Interface chemistry of an antibody Fv designed against a Pseudonocardiaceae carrier domain-containing protein

The target, a carrier domain-containing protein from Pseudonocardiaceae, has the sequence: MPTPAFDSILLRHLRFAPDGQPLEPDASLRELGLDSMRSVELLFDLEDHYQVTLDEEALNAATFATPRSLYDAVLRAGGSESGALAS

The starting Fv has the sequence: VH: EVQLLESGGGLVQPGGSLRLSCGASGFNLKHSEMSWVRQAPQKGLEWVSGISVRLGITNYADSVKGRFTISRDNSRNTVYLQMNSLRAEDTAIYYCAKVLFSESLRRYLAGFDPWGQGTLVTVSS VL: DIVMTQSPDSLAVSLGERATINCKSSQSLLDSGRGQNYLAWYQQKPGQPPKVLISWTSIRASGVPDRFSGSGSGTDFTLTINSLQAEDVAVYFCQQSDSAPITFGQGTRLEIK

A model of the two together, with the target as the first chain:
């Protein structure tokens, strides 16, 4: 399950996310305004925060489809909330 | 010197196909957002397609969706535009262009730099 | 699609005088999360690709003379050329990249009066 810390990073890159509502883990990020450029910027922020590098297998459109799929990719790359940088 | 060079333009009949290439020198396309932008005589500039080279995410203008395919070959440092089912209104100079990126901000800026010199596509009976 | 409308379509300005070109978008170009308007300006001379002049409304690209400046926010943007030079004769375009598809203004042709 994506955490509030993860969701706060993600929300900064969503053009159309409603204020004050939790992100549904399976919501379409594309429909919430995550385009390709915002996806790359989000990747940079997640890699910096969690101190990971997503490998080539994780770098695809499916990974960026939902909060859950993206969070799971961060976890598979070795990210954890305890190892994350304070932001 | 950072450069983009398009090739593959030419004369083709309606319904035909062409494949454009955009080779990059002086930088690695792997982390770039690349686009094809066309300019027809007496028309303005029209964005055609874009690709996040790193993520493989593609996007298309409605006027070309289903007919054109943008792709990449990282080993050749090249982006392609496969154009199928060509129409007379596709006649234009086709440019490839790189979205500006700020290394210090780690953010994409507005606008494209550099642009290639363009390759002419003419679709005529 | 965000429609970009420039005014005027053409203008003639005397050497050394100020040229002003306006660009209006059909929707706000402000990304409030980043505090930036995704608006760029280009110069295009015959037989050449467009050359970026201004990014993010007001940031001059490398090598662009300081007589070029940009301003505006939201839906209304301006390119100003102070002390017009002969080499500034060109067509000028604005462009938004806030939302796909990326769209351009129709262009403004600038001539020496």
């Amino acid at each position: 399950m994506p955490t509030p810390a993860f969701d706060s990073i993600l929300l900064r890159h969503l053009r159309f996310a409603p204020d004050g509502q939790p992100l549904e883990p399976d919501a379409s990020l594309r429909e919430l305004g995550l385009d390709s450029m915002r996806s790359v910027e989000l990747l940079f922020d997640l890699e910096d925060h969690y101190q990971v590098t997503l490998d080539e297998e994780a770098l695809n459109a499916a990974t960026f489809a939902t909060p859950r799929s993206l969070y799971d990719a961060v976890l598979r790359a070795g990210g954890s909330e305890s190892g994350a940088l304070a932001s | 010197e950072v450069q983009l060079l398009e090739s593959g333009g030419g004369l083709v009949q309606p319904g035909g196909s062409l494949r454009l290439s955009c080779g990059a020198s002086g930088f690695n396309l792997k982390h770039s957002e690349m686009s094809w932008v066309r300019q027809a005589p007496q028309k303005g500039l029209e964005w055609v397609s874009g690709i996040s080279v790193r993520l493989g995410i593609t996007n298309y203008a409605d006027s070309v969706k289903g007919r054109f395919t943008i792709s990449r070959d990282n080993s050749r440092n090249t982006v392609y535009l496969q154009m199928n089912s060509l129409r007379a209104e596709d006649t234009a100079i086709y440019y490839c262009a790189k979205v500006l990126f700020s290394e210090s901000l780690r953010r994409y800026l507005a606008g494209f730099d550099p642009w290639g010199q363009g390759t002419l596509v003419t679709v005529s009976s | 699609d965000i429609v970009m409308t420039q005014s005027p379509d053409s203008l003639a300005v005397s050497l050394g005088e100020r040229a002003t070109i306006n660009c209006k978008s059909s929707q706000s170009l402000l990304d409030s999360g980043r505090g930036q308007n995704y608006l760029a300006w280009y110069q295009q001379k015959p037989g050449q690709p467009p050359k970026v002049l201004i990014s993010w409304t007001s940031i001059r690209a490398s090598g662009v003379p300081d007589r070029f400046s940009g301003s505006g926010s939201g839906t209304d943007f301006t390119l100003t050329i102070n002390s017009l030079q002969a080499e500034d004769v060109a067509v000028y375009f604005c462009q938004q990249s806030d939302s796909a598809p990326i769209t351009f203004g129709q262009g403004t042709r600038l001539e020496i009066k």

Binder residues are marked HC (heavy chain) or LC (light chain), target residues are unmarked, and numbering is sequential along each chain rather than by an antibody scheme. All structures and binding effects described here are inferred by computation, and none is measured.

The site is largely helical. The heavy chain covers a mostly nonpolar surface that includes M37, V40, F44, L59 and F64, and forms salt bridges with D45, D48 and E56. The light chain meets H13, R15 and R38, and both chains reach E41. Each round modifies the reference, the best design up to that point, and is judged against it.

1. The pair of replacements HC R54L and LC G33L is likely an improvement. LC G33 has no persistent contact, whereas leucine lies along R12, H13, L14 and R15. HC 54 gives up its charge and moves from L43 to L59. Added nonpolar burial plausibly explains the gain, although neither replacement is isolated. Both are carried into the new reference.

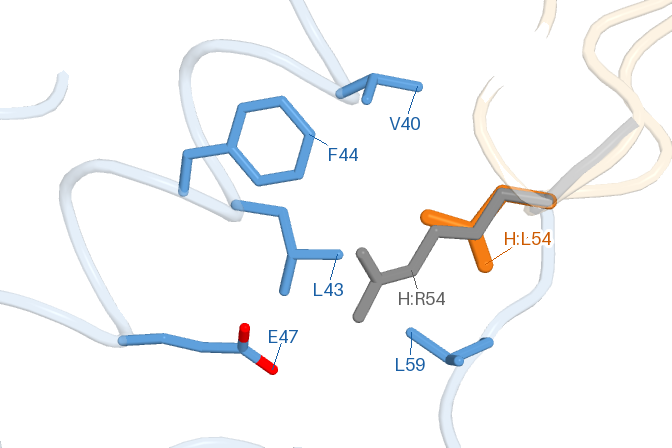
HC R54L near V40, L43, F44 and L59, with the old side chain gray, the new one orange and target residues blue. Throughout, dashed lines are the polar contacts of just the one model drawn; the discussion ignores those that don't recur across predictions.

2. After HC L55M and LC R34I, predicted binding deteriorates sharply. HC L55 rests against S39, V40, L59 and F64, while methionine instead touches N60 and forms a backbone hydrogen bond with L59. Isoleucine at LC 34 cannot supply the arginine's salt bridge to E41 or its hydrogen bonds to H13 and the R12 backbone. Either loss could be responsible, and the reference stands.

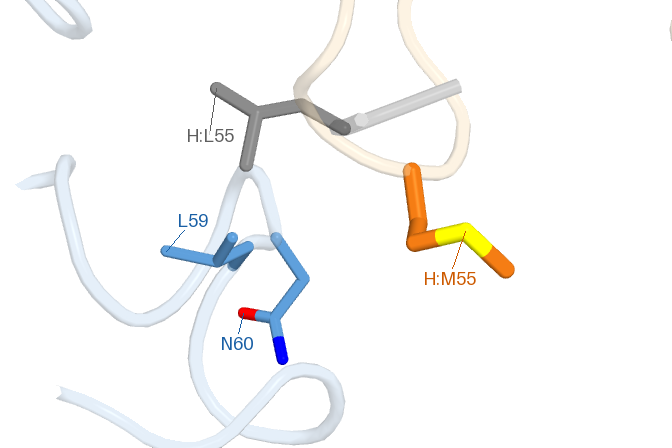
HC L55M beside L59 and N60, with the old binder superposed on the new pose.

3. Following HC I57N and LC L33Q, the target is expected to be bound less well than by the reference. HC 57 loses its packing against S36 and A61, and LC 33 exchanges its contacts along R12 to R15 for a hydrogen bond to the L11 backbone. Polar amides appear to be poor substitutes for these aliphatic side chains, and neither is kept.

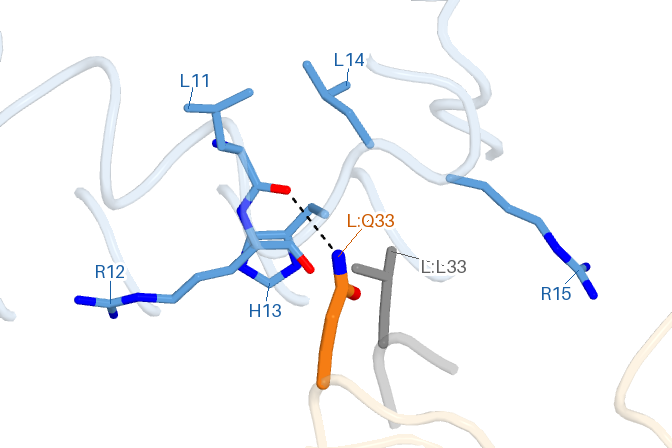
LC L33Q beside the target segment from L11 to R15.

4. The complex bearing HC L55F and HC F101A is likely looser than that of the reference. Phenylalanine at HC 55 retains the leucine's partners, but alanine at HC 101 no longer reaches F44. The missing aromatic contact is a plausible cause, although HC E33 and HC I57 also lose some packing. The pair is discarded.

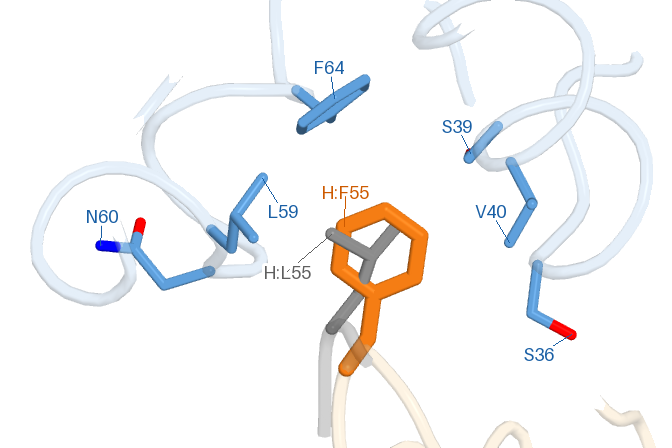
HC L55F among S39, V40, L59 and F64.

5. Combining HC I57T with LC R34Y is predicted to weaken binding greatly. The smaller threonine loses hold of S36 and A61, while the uncharged tyrosine only grazes H13 and E41. As in round 2, a large decline accompanies loss of the E41 salt bridge, again alongside another replacement. The reference is unchanged.

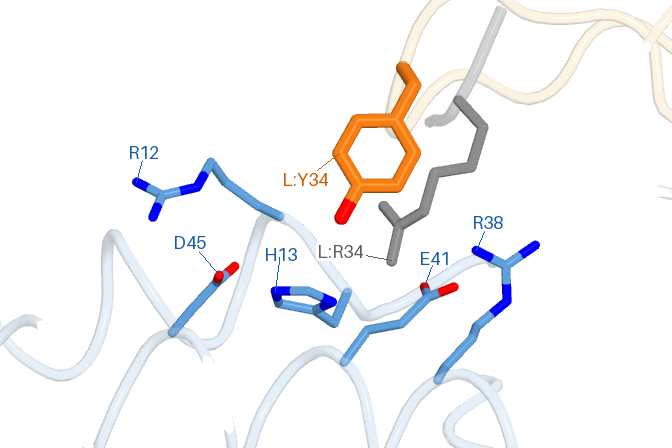
LC R34Y near R12, H13, R38 and E41.

6. HC K30R with HC R106K is likely an improvement. HC K30 pairs with E56 in the starting design but has no stable contact in the reference, and arginine restores that salt bridge, perhaps through its longer reach. Lysine at HC 106 gives up the D48 salt bridge and merely brushes E41 and F44. The contacts suggest that the E56 pairing outweighs this loss, though the two effects are not separated. Both replacements enter the reference.

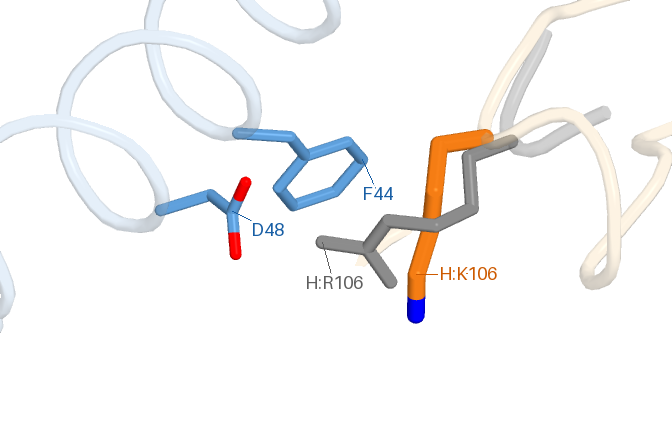
HC R106K beside F44 and D48.

7. After HC H31L and LC L30F, modelled binding remains comparable. Leucine at HC 31 lies against F44 as histidine does in the reference, and neither residue at LC 30 engages the target steadily. The interface is essentially preserved, and the reference is retained.

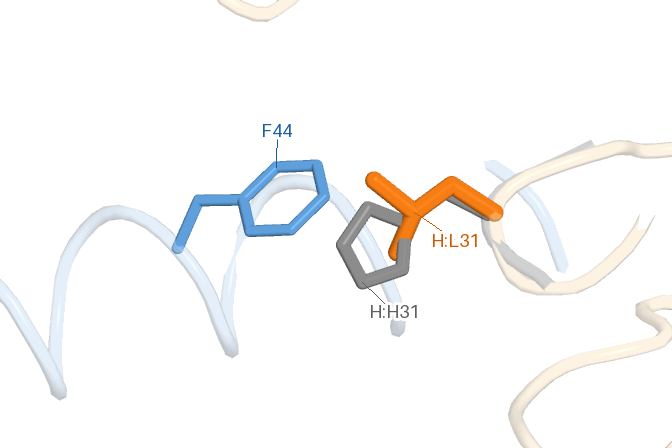
HC H31L beside F44.

8. Following HC L55N and HC R107H, the target is expected to be bound far less well. Asparagine hydrogen bonds to the backbone of E56 and L59 but leaves S39, V40 and F64. Histidine at HC 107 lies against F44 and D48, forfeiting the E41 contact and the D45 salt bridge. The binder also shifts on the target, and HC E33 loses its hydrogen bond to S36. The new polar bonds apparently do not compensate, and neither replacement is kept.

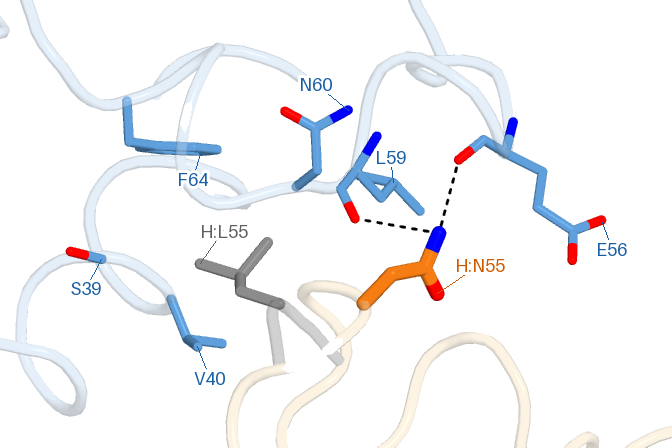
HC L55N among S39, V40, E56, L59 and F64.

9. The complex bearing HC H31M and HC Y108I is likely much looser than that of the reference. Methionine at HC 31 loses F44. Isoleucine at HC 108 keeps V40, E41 and the backbone hydrogen bond to E41, but lacks the ring's contact with M37. HC E33 also parts from S36, suggesting a disturbance beyond the replaced residues. The reference stands.

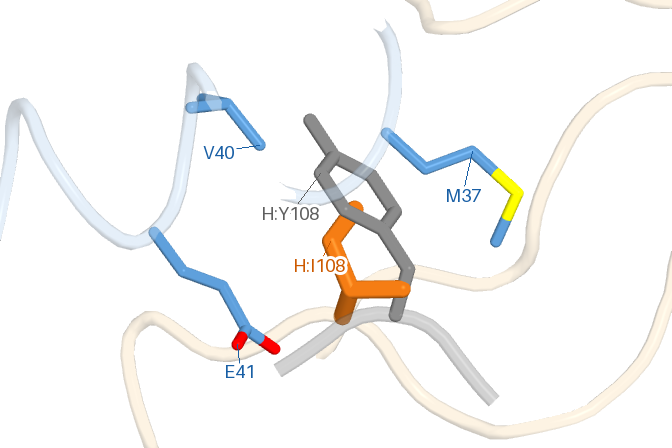
HC Y108I beside M37, V40 and E41.

10. HC H31Y together with HC R107T is predicted to weaken binding. Tyrosine does not maintain the histidine's contact with F44. Threonine hydrogen bonds to E41 but, being short and neutral, cannot form the salt bridge to D45. Both losses may contribute, and the pair is set aside.

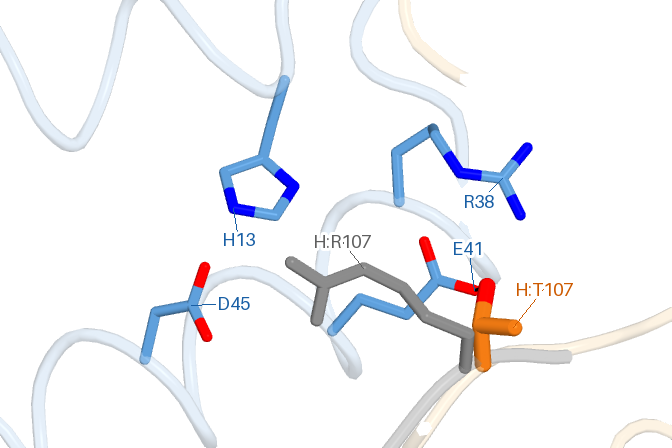
HC R107T near H13, R38, E41 and D45.

11. HC R30H with HC Y108N is likely a setback. Histidine loses the salt bridge to E56, and asparagine touches M37 but neither V40 nor E41. LC L33 also loses much of its packing. The design seems to suffer in both charge pairing and buried surface, and it is not carried forward.

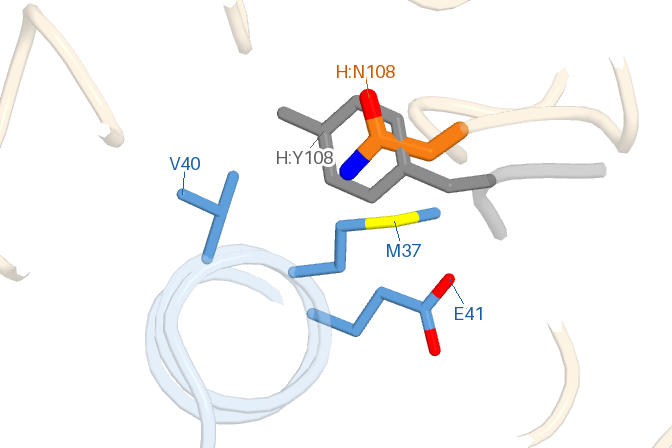
HC Y108N beside M37, V40 and E41.

12. After HC S102N and LC R34K, computed binding remains comparable. HC 102 has no lasting contact in either form. Lysine at LC 34 drops the hydrogen bonds to R12 and H13 but keeps the E41 salt bridge, and it avoids the arginine's close approach to the like-charged R38. Read with rounds 2 and 5, this suggests that positive charge is the main requirement here. The reference is retained.

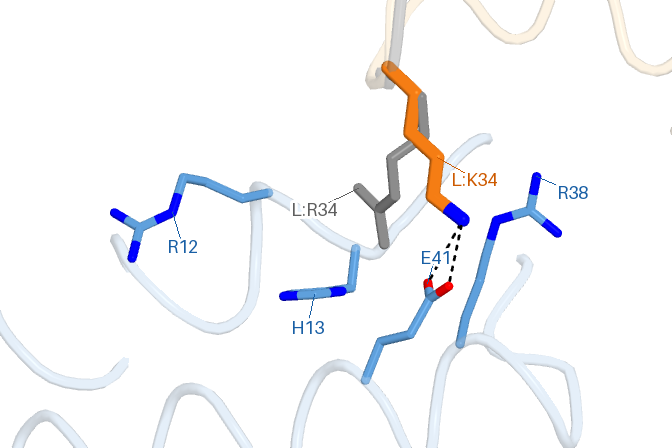
LC R34K near R12, H13, R38 and E41.

13. Following HC L54F and HC R107Y, the target is expected to be bound far less well than by the reference. Phenylalanine extends the contacts of HC 54 from L59 to V40, L43 and F64. Tyrosine at HC 107 stays against E41 but loses the D45 salt bridge, and light chain contacts with L14 and R15 diminish. The lost charge may outweigh the added packing, although the larger ring at HC 54 could itself be unfavorable. Neither is adopted.

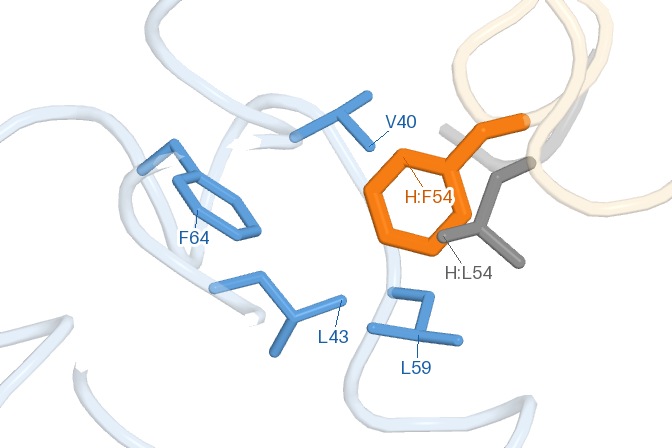
HC L54F among V40, L43, L59 and F64.

14. The complex bearing HC E33N and HC Y108L is likely much looser. The shorter asparagine loses the hydrogen bond to S36 and only skims S36 and M37, while leucine preserves the tyrosine's partners. This points toward HC 33, but HC L55 and LC L33 also lose packing, and a cost from removing the ring cannot be excluded. The reference stands.

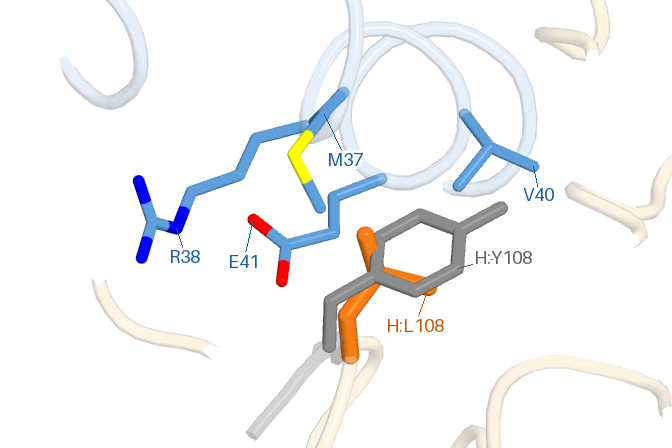
HC Y108L beside M37, R38, V40 and E41.

15. Combining HC E33I with HC L55T is predicted to weaken binding greatly. Isoleucine still lies against S36 and M37, but its side chain cannot hydrogen bond. Threonine gains hydrogen bonds with S39 and the A61 backbone while relinquishing V40 and L59, and HC V99 loses M37. Each position seems to receive the chemistry better suited to the other, and the pair is discarded.

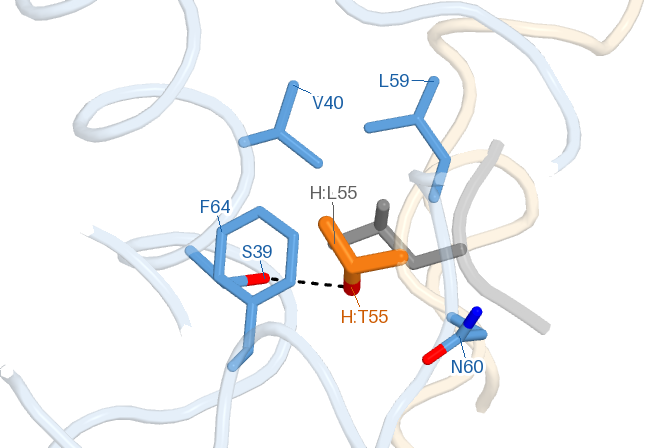
HC L55T among S39, V40, L59 and F64.

The best design overall is that of round 6, which carries HC K30R, HC R54L, HC R106K and LC G33L. It is predicted to bind far better than the starting Fv, and its interface is modelled with confidence.

Its sequence is: VH: EVQLLESGGGLVQPGGSLRLSCGASGFNLRHSEMSWVRQAPQKGLEWVSGISVLLGITNYADSVKGRFTISRDNSRNTVYLQMNSLRAEDTAIYYCAKVLFSESLKRYLAGFDPWGQGTLVTVSS VL: DIVMTQSPDSLAVSLGERATINCKSSQSLLDSLRGQNYLAWYQQKPGQPPKVLISWTSIRASGVPDRFSGSGSGTDFTLTINSLQAEDVAVYFCQQSDSAPITFGQGTRLEIK

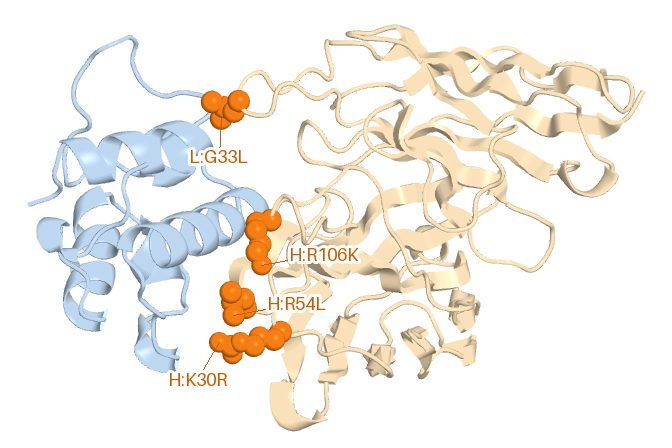
The whole final complex, with the target pale blue, the binder pale orange and side chains that differ from the start shown as orange spheres.

Because every round pairs two replacements, the preferences of individual positions remain inferences. The predictions favor aliphatic side chains on the surface running from S36 and V40 to L59 and F64, with leucine at HC 54 and HC 55 and isoleucine at HC 57. They also favor leucine at LC 33 along R12 to R15, and retention of the aromatic HC F101 against F44 and HC Y108 across M37, V40 and E41.

Around this packing, the favored polar partners are glutamate at HC 33 for S36, arginine at HC 30 for E56, arginine at HC 107 for D45, and arginine or lysine at LC 34 for E41. LC D31 and LC D98 pair with R38 and R15, although neither is varied. LC 30 and HC 102 appear tolerant, HC 31 accepts a leucine that keeps contact with F44, and the salt bridge from HC 106 to D48 seems dispensable. The predictions argue against neutralizing HC 107 or LC 34, removing the hydrogen bond from HC 33 to S36, or trading established nonpolar packing for polar side chains, even when these form new hydrogen bonds.